Target, the acyl-CoA thioesterase YbgC from Neisseriaceae: MSKTEVSPPAAVCFQTTLAVRVDDLNYGGHLANDAVLKLVHESRLRWLAALGFSETDIGGCGLIMTAAAVQYRAQAFHGDTLRADTGIAELSAAGFTAATLLVRTSDNVAVAAVRCRMAAFDYSAGRVRRLPQAFRERLADLAEQAV

Starting binder, a nanobody: QVQLQESGGGLVAAGGSLRLSCAASGNLFKILFRGWYRQAPGKERELVASIFYNGAIDYADSVKGRFTISRDNAKNTVYLAMASLKPEDTAVYYCAAIVLKRVSSDVSTYESHDYWGQGTQVTVSS

Predicted structure:
Amino acid sequence: MSKTEVSPPAAVCFQTTLAVRVDDLNYGGHLANDAVLKLVHESRLRWLAALGFSETDIGGCGLIMTAAAVQYRAQAFHGDTLRADTGIAELSAAGFTAATLLVRTSDNVAVAAVRCRMAAFDYSAGRVRRLPQAFRERLADLAEQAV
Amino acid sequence: QVQLQESGGGLVAAGGSLRLSCAASGNLFKILFRGWYRQAPGKERELVASIFYNGAIDYADSVKGRFTISRDNAKNTVYLAMASLKPEDTAVYYCAAIVLKRVSSDVSTYESHDYWGQGTQVTVSS
């Protein structure tokens, strides 16, 4: 009972659409389980770019995923378009959680809920570090403004 | 478990070359980061070269232009080609990786873990 369900974002601050491609499929012709993390990763790259950051530079350091949880809710197939709804959770100096819900746009069915724990990474030192203050403040502003 | 095994160290004259290898084996889902670190006696361990999962490469200033990191993803192996070696490069060289592992079968959950090799000695004689 200590395991919890993967909660969707409480407040969405970024949305983008993703296509299910042939390379995302398993032998059975539907979205492979490990492809969900790849789709969410693409969504996160777009989100960072929209904020003026990149995965390799959030203010003198990079961003690394230190944990993830994926709950699969429905199958998706080639030709499906998924909306990725992303919100920020558990923001602190140590990091934040990016919570994403993937929704099939044709019928609004939730396909997967994903939570990714993110931390700043000092490439020169080769270790996790605290979030740069400017980045953390930018995320805090976004979390306050989200509807 | 995940294991990292370095090889390719040894004694070399100044100006010479060596190529280090580090093979990763065991139960892993995805390697997020691979780095070569070195530690000379009495000094702190320092990162000298790294490759991130997306292919981004970084070098310490002291080795730029002389060292080249590369990888063979099919073999889960990372390499460090060291050229124009100096006595100051003498150290134990460690391979390190940040590896994402599946930690639960009920819900697909993944956590990153740091792994270190045992180290390989590089000695550069003048």
């Amino acid at each position: 009972m200590s395991k919890t369900e993967v909660s969707p974002p409480a407040a969405v601050c970024f949305q983008t659409t993703l296509a299910v491609r042939v390379d995302d499929l398993n032998y059975g012709g539907h979205l492979a389980n490990d492809a969900v993390l790849k789709l969410v990763h693409e969504s996160r790259l777009r989100w960072l770019a929209a904020l003026g950051f990149s995965e390799t530079d959030i203010g003198g350091c990079g961003l690394i995923m230190t944990a993830a949880a994926v709950q699969y809710r429905a199958q998706a197939f080639h030709g499906d378009t998924l909306r990725a709804d992303t919100g920020i959770a558990e923001l602190s100096a140590a990091g934040f959680t990016a919570a994403t819900l993937l929704v099939r746009t044709s019928d609004n069915v939730a396909v997967a809920a994903v939570r990714c724990r993110m931390a700043a990474f000092d490439y020169s030192a080769g270790r996790v570090r605290r979030l740069p203050q400017a980045f953390r403040e930018r995320l805090a502003d976004l979390a306050e403004q989200a509807v | 478990q995940v294991q990292l095994q370095e090889s390719g160290g040894g004694l070399v004259a100044a100006g010479g070359s060596l190529r280090l290898s580090c093979a990763a084996s065991g139960n892993l889902f995805k390697i997020l980061f691979r780095g070569w670190y070195r530690q000379a006696p009495g000094k702190e361990r320092e990162l000298v070269a790294s490759i991130f999962y997306n292919g981004a490469i970084d070098y310490a200033d002291s080795v730029k232009g002389r060292f080249t990191i590369s990888r063979d993803n099919a073999k889960n192996t990372v390499y460090l080609a060291m050229a124009s070696l100096k006595p100051e490069d003498t150290a134990v060289y460690y391979c390190a990786a940040i590896v994402l592992k599946r930690v639960s079968s009920d819900v697909s959950t993944y956590e990153s873990h740091d792994y270190w090799g045992q180290g390989t000695q590089v000695t550069v004689s003048s």

The site on YbgC comprised a strand running from I64 to Y72, a helical surface bearing D34, L37 and H41, the loop residues E55 and T56, and a stretch from F121 to G126. The nanobody's third binding loop, CDR3, paired with the strand through backbone hydrogen bonds, while CDR1, CDR2 and the framework made the surrounding contacts. Residues are numbered sequentially along each chain, without an antibody numbering scheme. Every structure and binding effect described here was computed rather than measured.

Trial 1 introduced F33M/F52W/V107I/S108M into the starting nanobody, and predicted binding was much weaker. The binder's F33 had rested against target F121, and its F52 against target E55, I64 and Y123. The variant could not be placed reliably on the target, and no single replacement could be blamed.

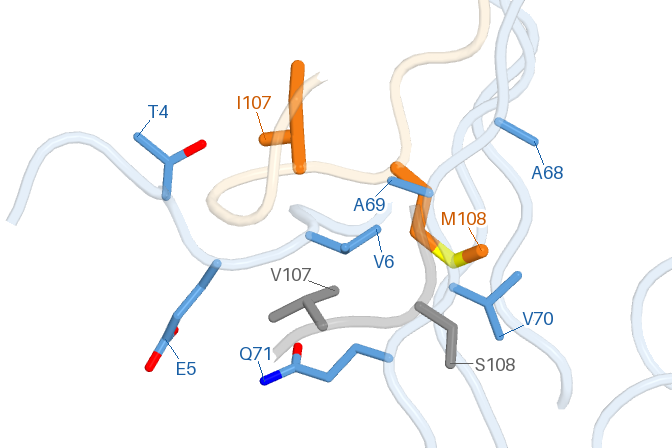
S108M/V107I laid onto the earlier pose near target V6, A69 and V70, with old side chains gray, new ones orange and target residues blue. In every panel, a dashed line is a polar contact in that particular model; the description keeps to bonds found in a majority of the models.

Trial 2, Y53R, weakened predicted binding greatly. This CDR2 tyrosine had both packed against and hydrogen-bonded to target H41 and E55. Arginine might in principle pair with the glutamate, but no dependable complex emerged, suggesting that charge was a poor substitute for the ring.

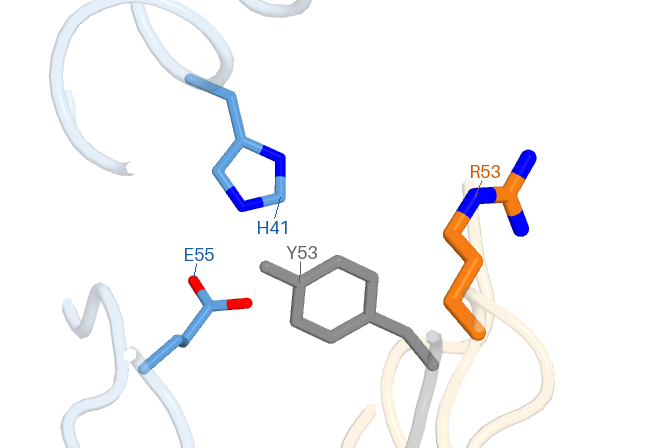
Y53R beside target H41 and E55.

With F29P/F52G/T109I/Y110T in trial 3, predicted binding was far weaker. The replacements removed an aromatic ring from each binding loop, including those of F29 and Y110, which had both lain against target L37. Lost packing was a plausible cause, although the new arrangement was too uncertain to show it.

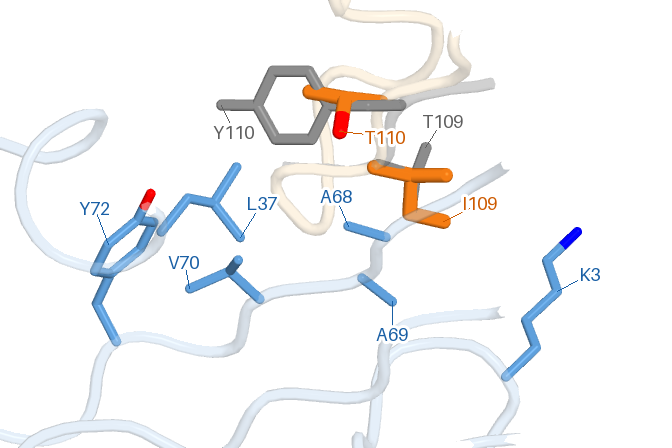
Y110T/T109I near target L37, A68 and A69.

Trial 4 combined F33D/I98D/S108P/T109S and gave much weaker predicted binding. Binder F33 and I98 had covered target F121, with I98 also meeting I64. No reliable pose was found. Carboxylates are costly to bury against such nonpolar groups, but their effect could not be separated from that of the other replacements.

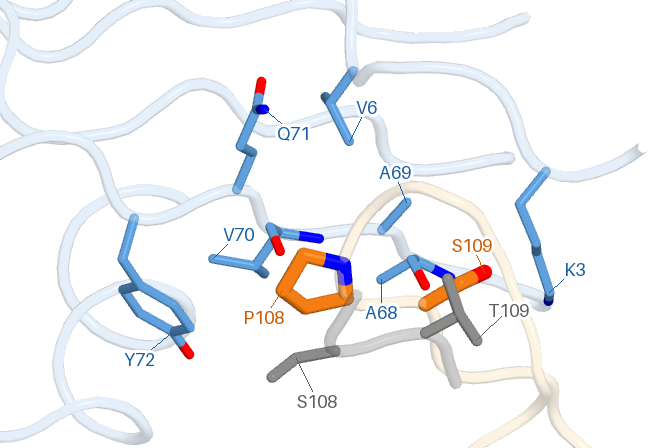
S108P/T109S laid onto the earlier pose near target A69, V70 and Y72.

In trial 5, F52Y made predicted binding weaker. The replacement added only a hydroxyl to the CDR2 ring that lay against target E55, I64 and Y123. That group may have lacked room or a hydrogen-bonding partner, though the variant's contacts remained unresolved.

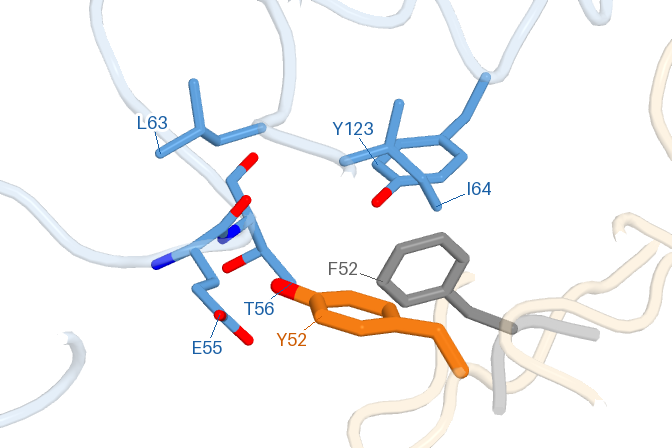
F52Y among target E55, I64 and Y123.

Trial 6 tested S108P alone, and predicted binding was weaker. The backbone of this CDR3 serine had formed a hydrogen bond with that of target V70. Proline has no amide hydrogen and restricts the chain, so it may have disturbed the strand pairing, but there was no trustworthy pose to confirm this.

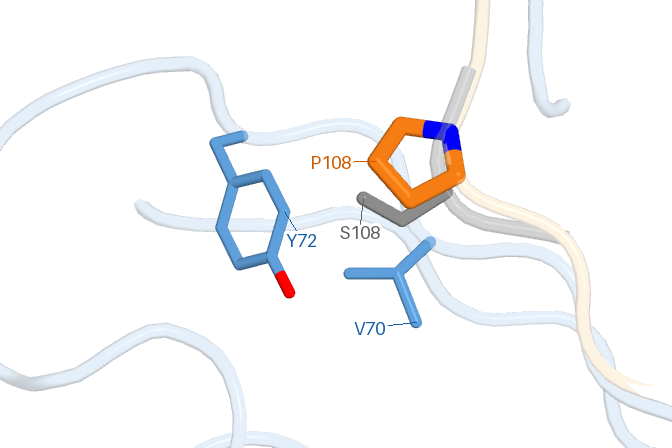
S108P beside target V70 and Y72.

Trial 7, K30R, gave stronger predicted binding than the starting design. The CDR1 lysine had made no steady contact, and the arginine only grazed target M65. Hydrogen bonds from binder Y53 to target H41 and from binder N54 to target E55 were lost, so the contacts did not explain the gain. This variant became the running best.

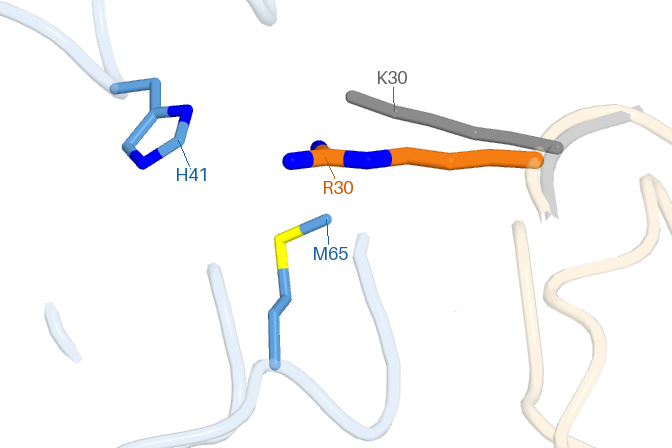
K30R near target H41 and M65.

When trial 8 added F33L, predicted binding became much weaker. Leucine kept this CDR1 position hydrophobic, yet the binder no longer had a well-defined placement. The surface around target F121 appeared to need a larger or flatter partner.

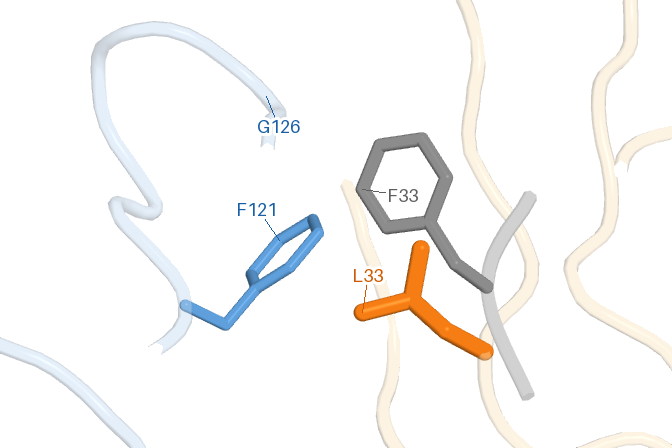
F33L near target F121 and G126.

L32Q, in trial 9, strengthened predicted binding. The CDR1 leucine had packed against target I64, whereas glutamine hydrogen-bonded to the backbone of target M65, probably satisfying a polar group on the strand. Elsewhere, binder R102 gained a salt bridge to target D34, and binder S108 settled against target Y72. The running best now carried K30R/L32Q.

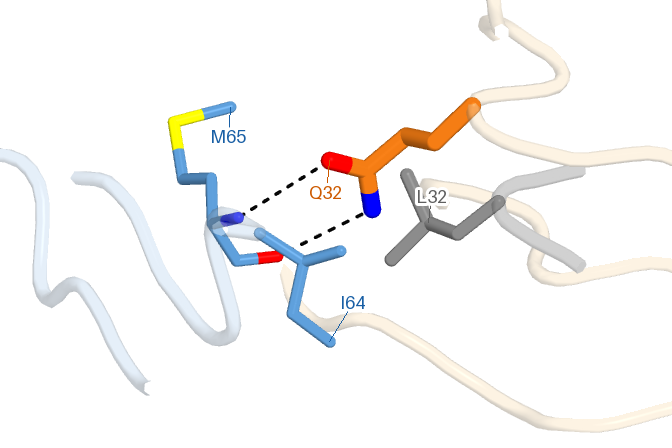
L32Q beside target I64 and M65.

Trial 10, F33W, left predicted binding essentially unchanged. In the running best, binder F33 now lay against target Y123, and tryptophan did the same. Set beside the leucine result, this suggested that an aromatic ring mattered more than its exact size. The replacement was not kept.

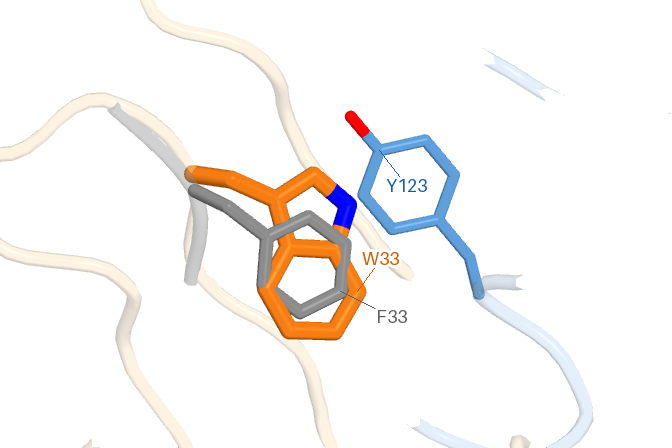
F33W beside target Y123.

In trial 11, R102Q led to weaker predicted binding. The CDR3 arginine had formed a salt bridge with target D34, while the neutral glutamine found no lasting partner. Loss of the charge pair was the likely cause.

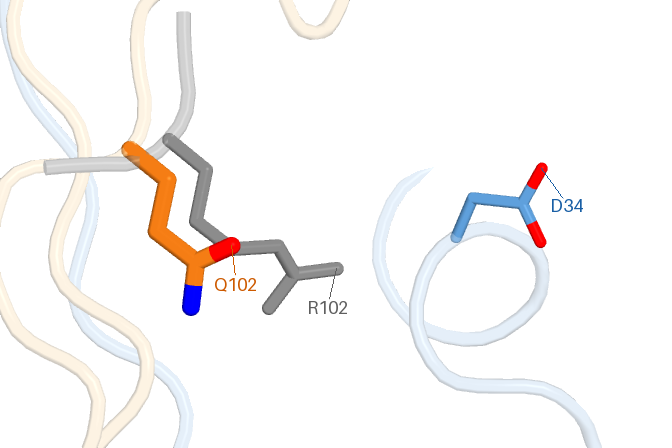
R102Q near target D34.

Trial 12 made the replacement R30S, and predicted binding was far weaker. The arginine had only brushed target L37, K38 and H41, and serine made no steady contact. However, CDR3 also lost the salt bridge from R102 to target D34 and the packing of S108 and T109 against target Y72 and A69. Arginine at position 30 may therefore have helped to hold the wider interface in place.

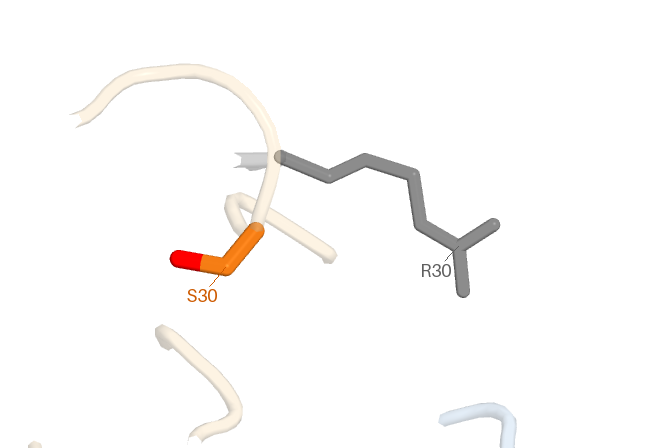
R30S, with the old binder laid onto the new pose and no target residue close enough to draw.

After Y110R in trial 13, predicted binding was much weaker. This tyrosine sat in the middle of the paired CDR3 segment, bonded through its backbone to target A68 and packed against target L37 and A68. The variant's position was uncertain, but a flexible, charged side chain presumably suited that nonpolar patch poorly.

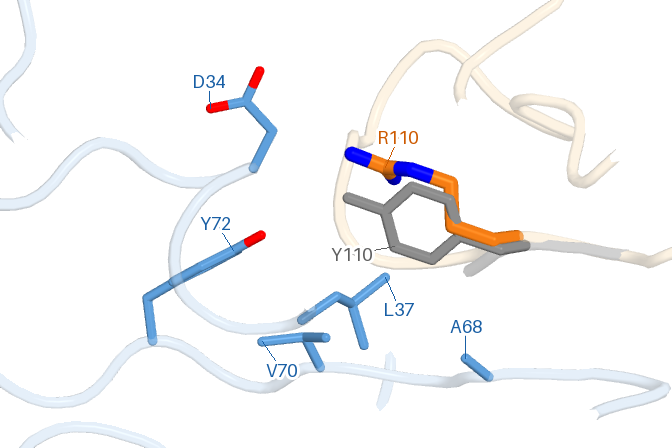
Y110R near target D34, L37 and A68.

Trial 14, F52H/N54R/L100M/Y110W, produced far weaker predicted binding. It altered the packing of binder F52 against target E55, T56 and Y123, of binder L100 against target M65, and of binder Y110 against target L37 and A68. With no credible pose and several simultaneous changes, it did not establish whether tryptophan alone would fit at position 110.

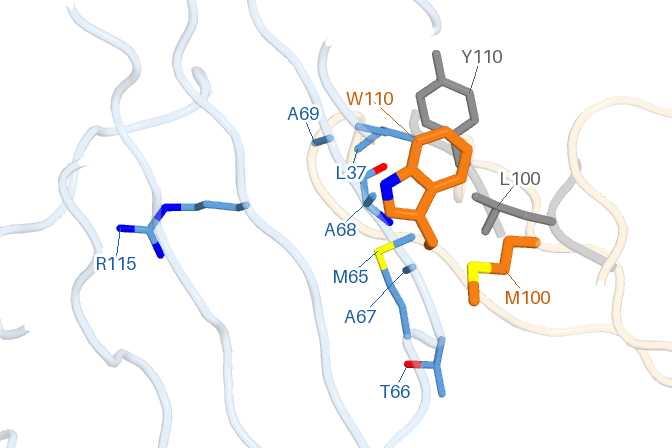
Y110W/L100M laid onto the earlier pose near target L37, M65 and A68.

Trial 15 combined F33W/D58T/S108G/T109M, and predicted binding was much stronger. Binder W33 met target F121, where the phenylalanine had met Y123. In CDR2, D58 had made no steady contact, but T58 packed against target T56, and removing a negative charge near target E55 may also have helped. In CDR3, G108 kept the backbone bond to target V70 while giving up the serine's packing, and M109 rested on target A69 as threonine had. Framework R45 gained a hydrogen bond to the backbone of target A125. Since F33W alone had been neutral, the gain probably required at least one of the other replacements. All four were carried into the running best.

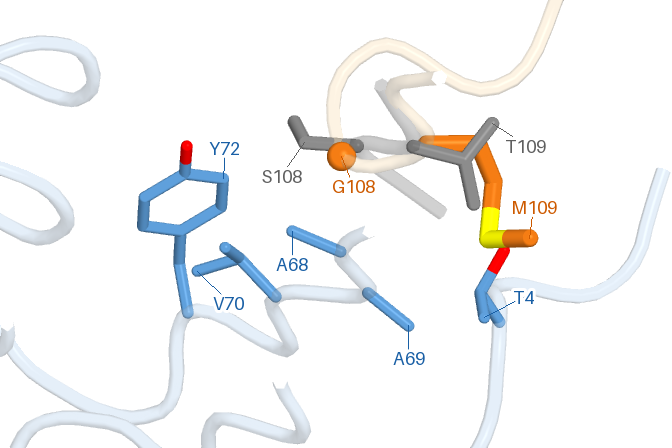
S108G/T109M near target A69, V70 and Y72.

Trial 16, S112R, made predicted binding far weaker. Arginine preserved this CDR3 position's backbone pairing and packing with target T66, but lost the serine's hydrogen bond to the backbone of target M65. The bond from binder R45 to target A125 also disappeared. A small hydroxyl side chain seemed to fit against the strand in a way that arginine could not.

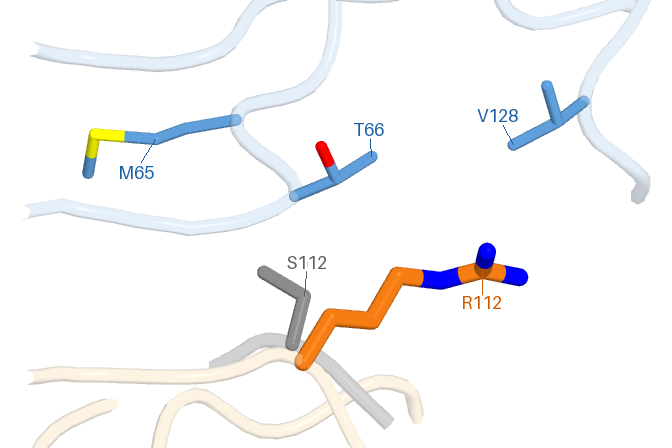
S112R beside target M65 and T66.

With R102T in trial 17, predicted binding was weaker. Threonine, like glutamine before it, gave up the salt bridge to target D34. Framework contacts with target Y123 and A125 were also lost, and binder R30 came close to the like-charged target R44. New packing by binder Q32 and W33 apparently did not compensate.

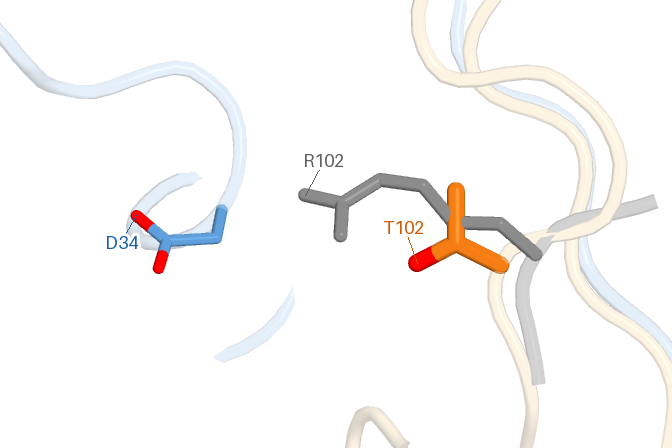
R102T near target D34.

The best design overall came from trial 15 and carried K30R/L32Q/F33W/D58T/S108G/T109M. Its interface was modelled with confidence, and its predicted binding was much stronger than that of the starting nanobody.

Final sequence: QVQLQESGGGLVAAGGSLRLSCAASGNLFRIQWRGWYRQAPGKERELVASIFYNGAITYADSVKGRFTISRDNAKNTVYLAMASLKPEDTAVYYCAAIVLKRVSSDVGMYESHDYWGQGTQVTVSS

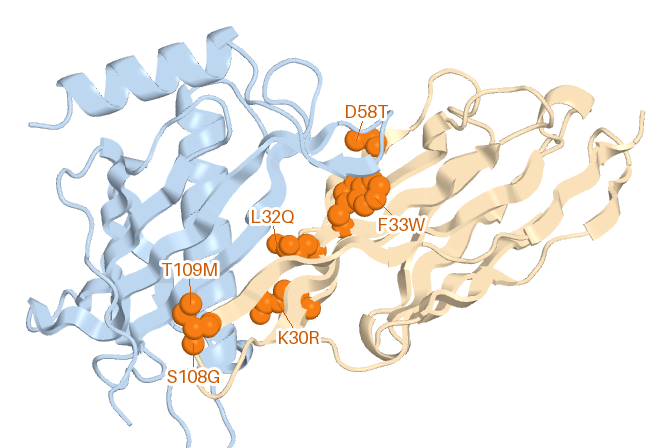
The whole final complex, with the target pale blue, the binder pale orange and the side chains that differ from the start as orange spheres.

The predictions favored a binder that satisfied the backbone of the target's strand. Binder positions 108, 110 and 112 paired with target V70, A68 and T66, while glutamine at 32 and serine at 112 hydrogen-bonded to the backbone of target M65. Around this pairing they favored aromatic side chains: phenylalanine or tryptophan at 33 against target F121 or Y123, phenylalanine at 52 beside target E55 and Y123, tyrosine at 53 against target H41, and tyrosine at 110 against target L37. Arginine was preferred at 102, opposite target D34, and at 30, where its role seemed largely indirect. Binder T58, G108 and M109 were supported only as a group, alongside W33.

The replacements that the predictions disfavored on their own were arginine at 53, 110 or 112, leucine at 33, tyrosine at 52, proline at 108, and shorter neutral side chains at 30 or 102.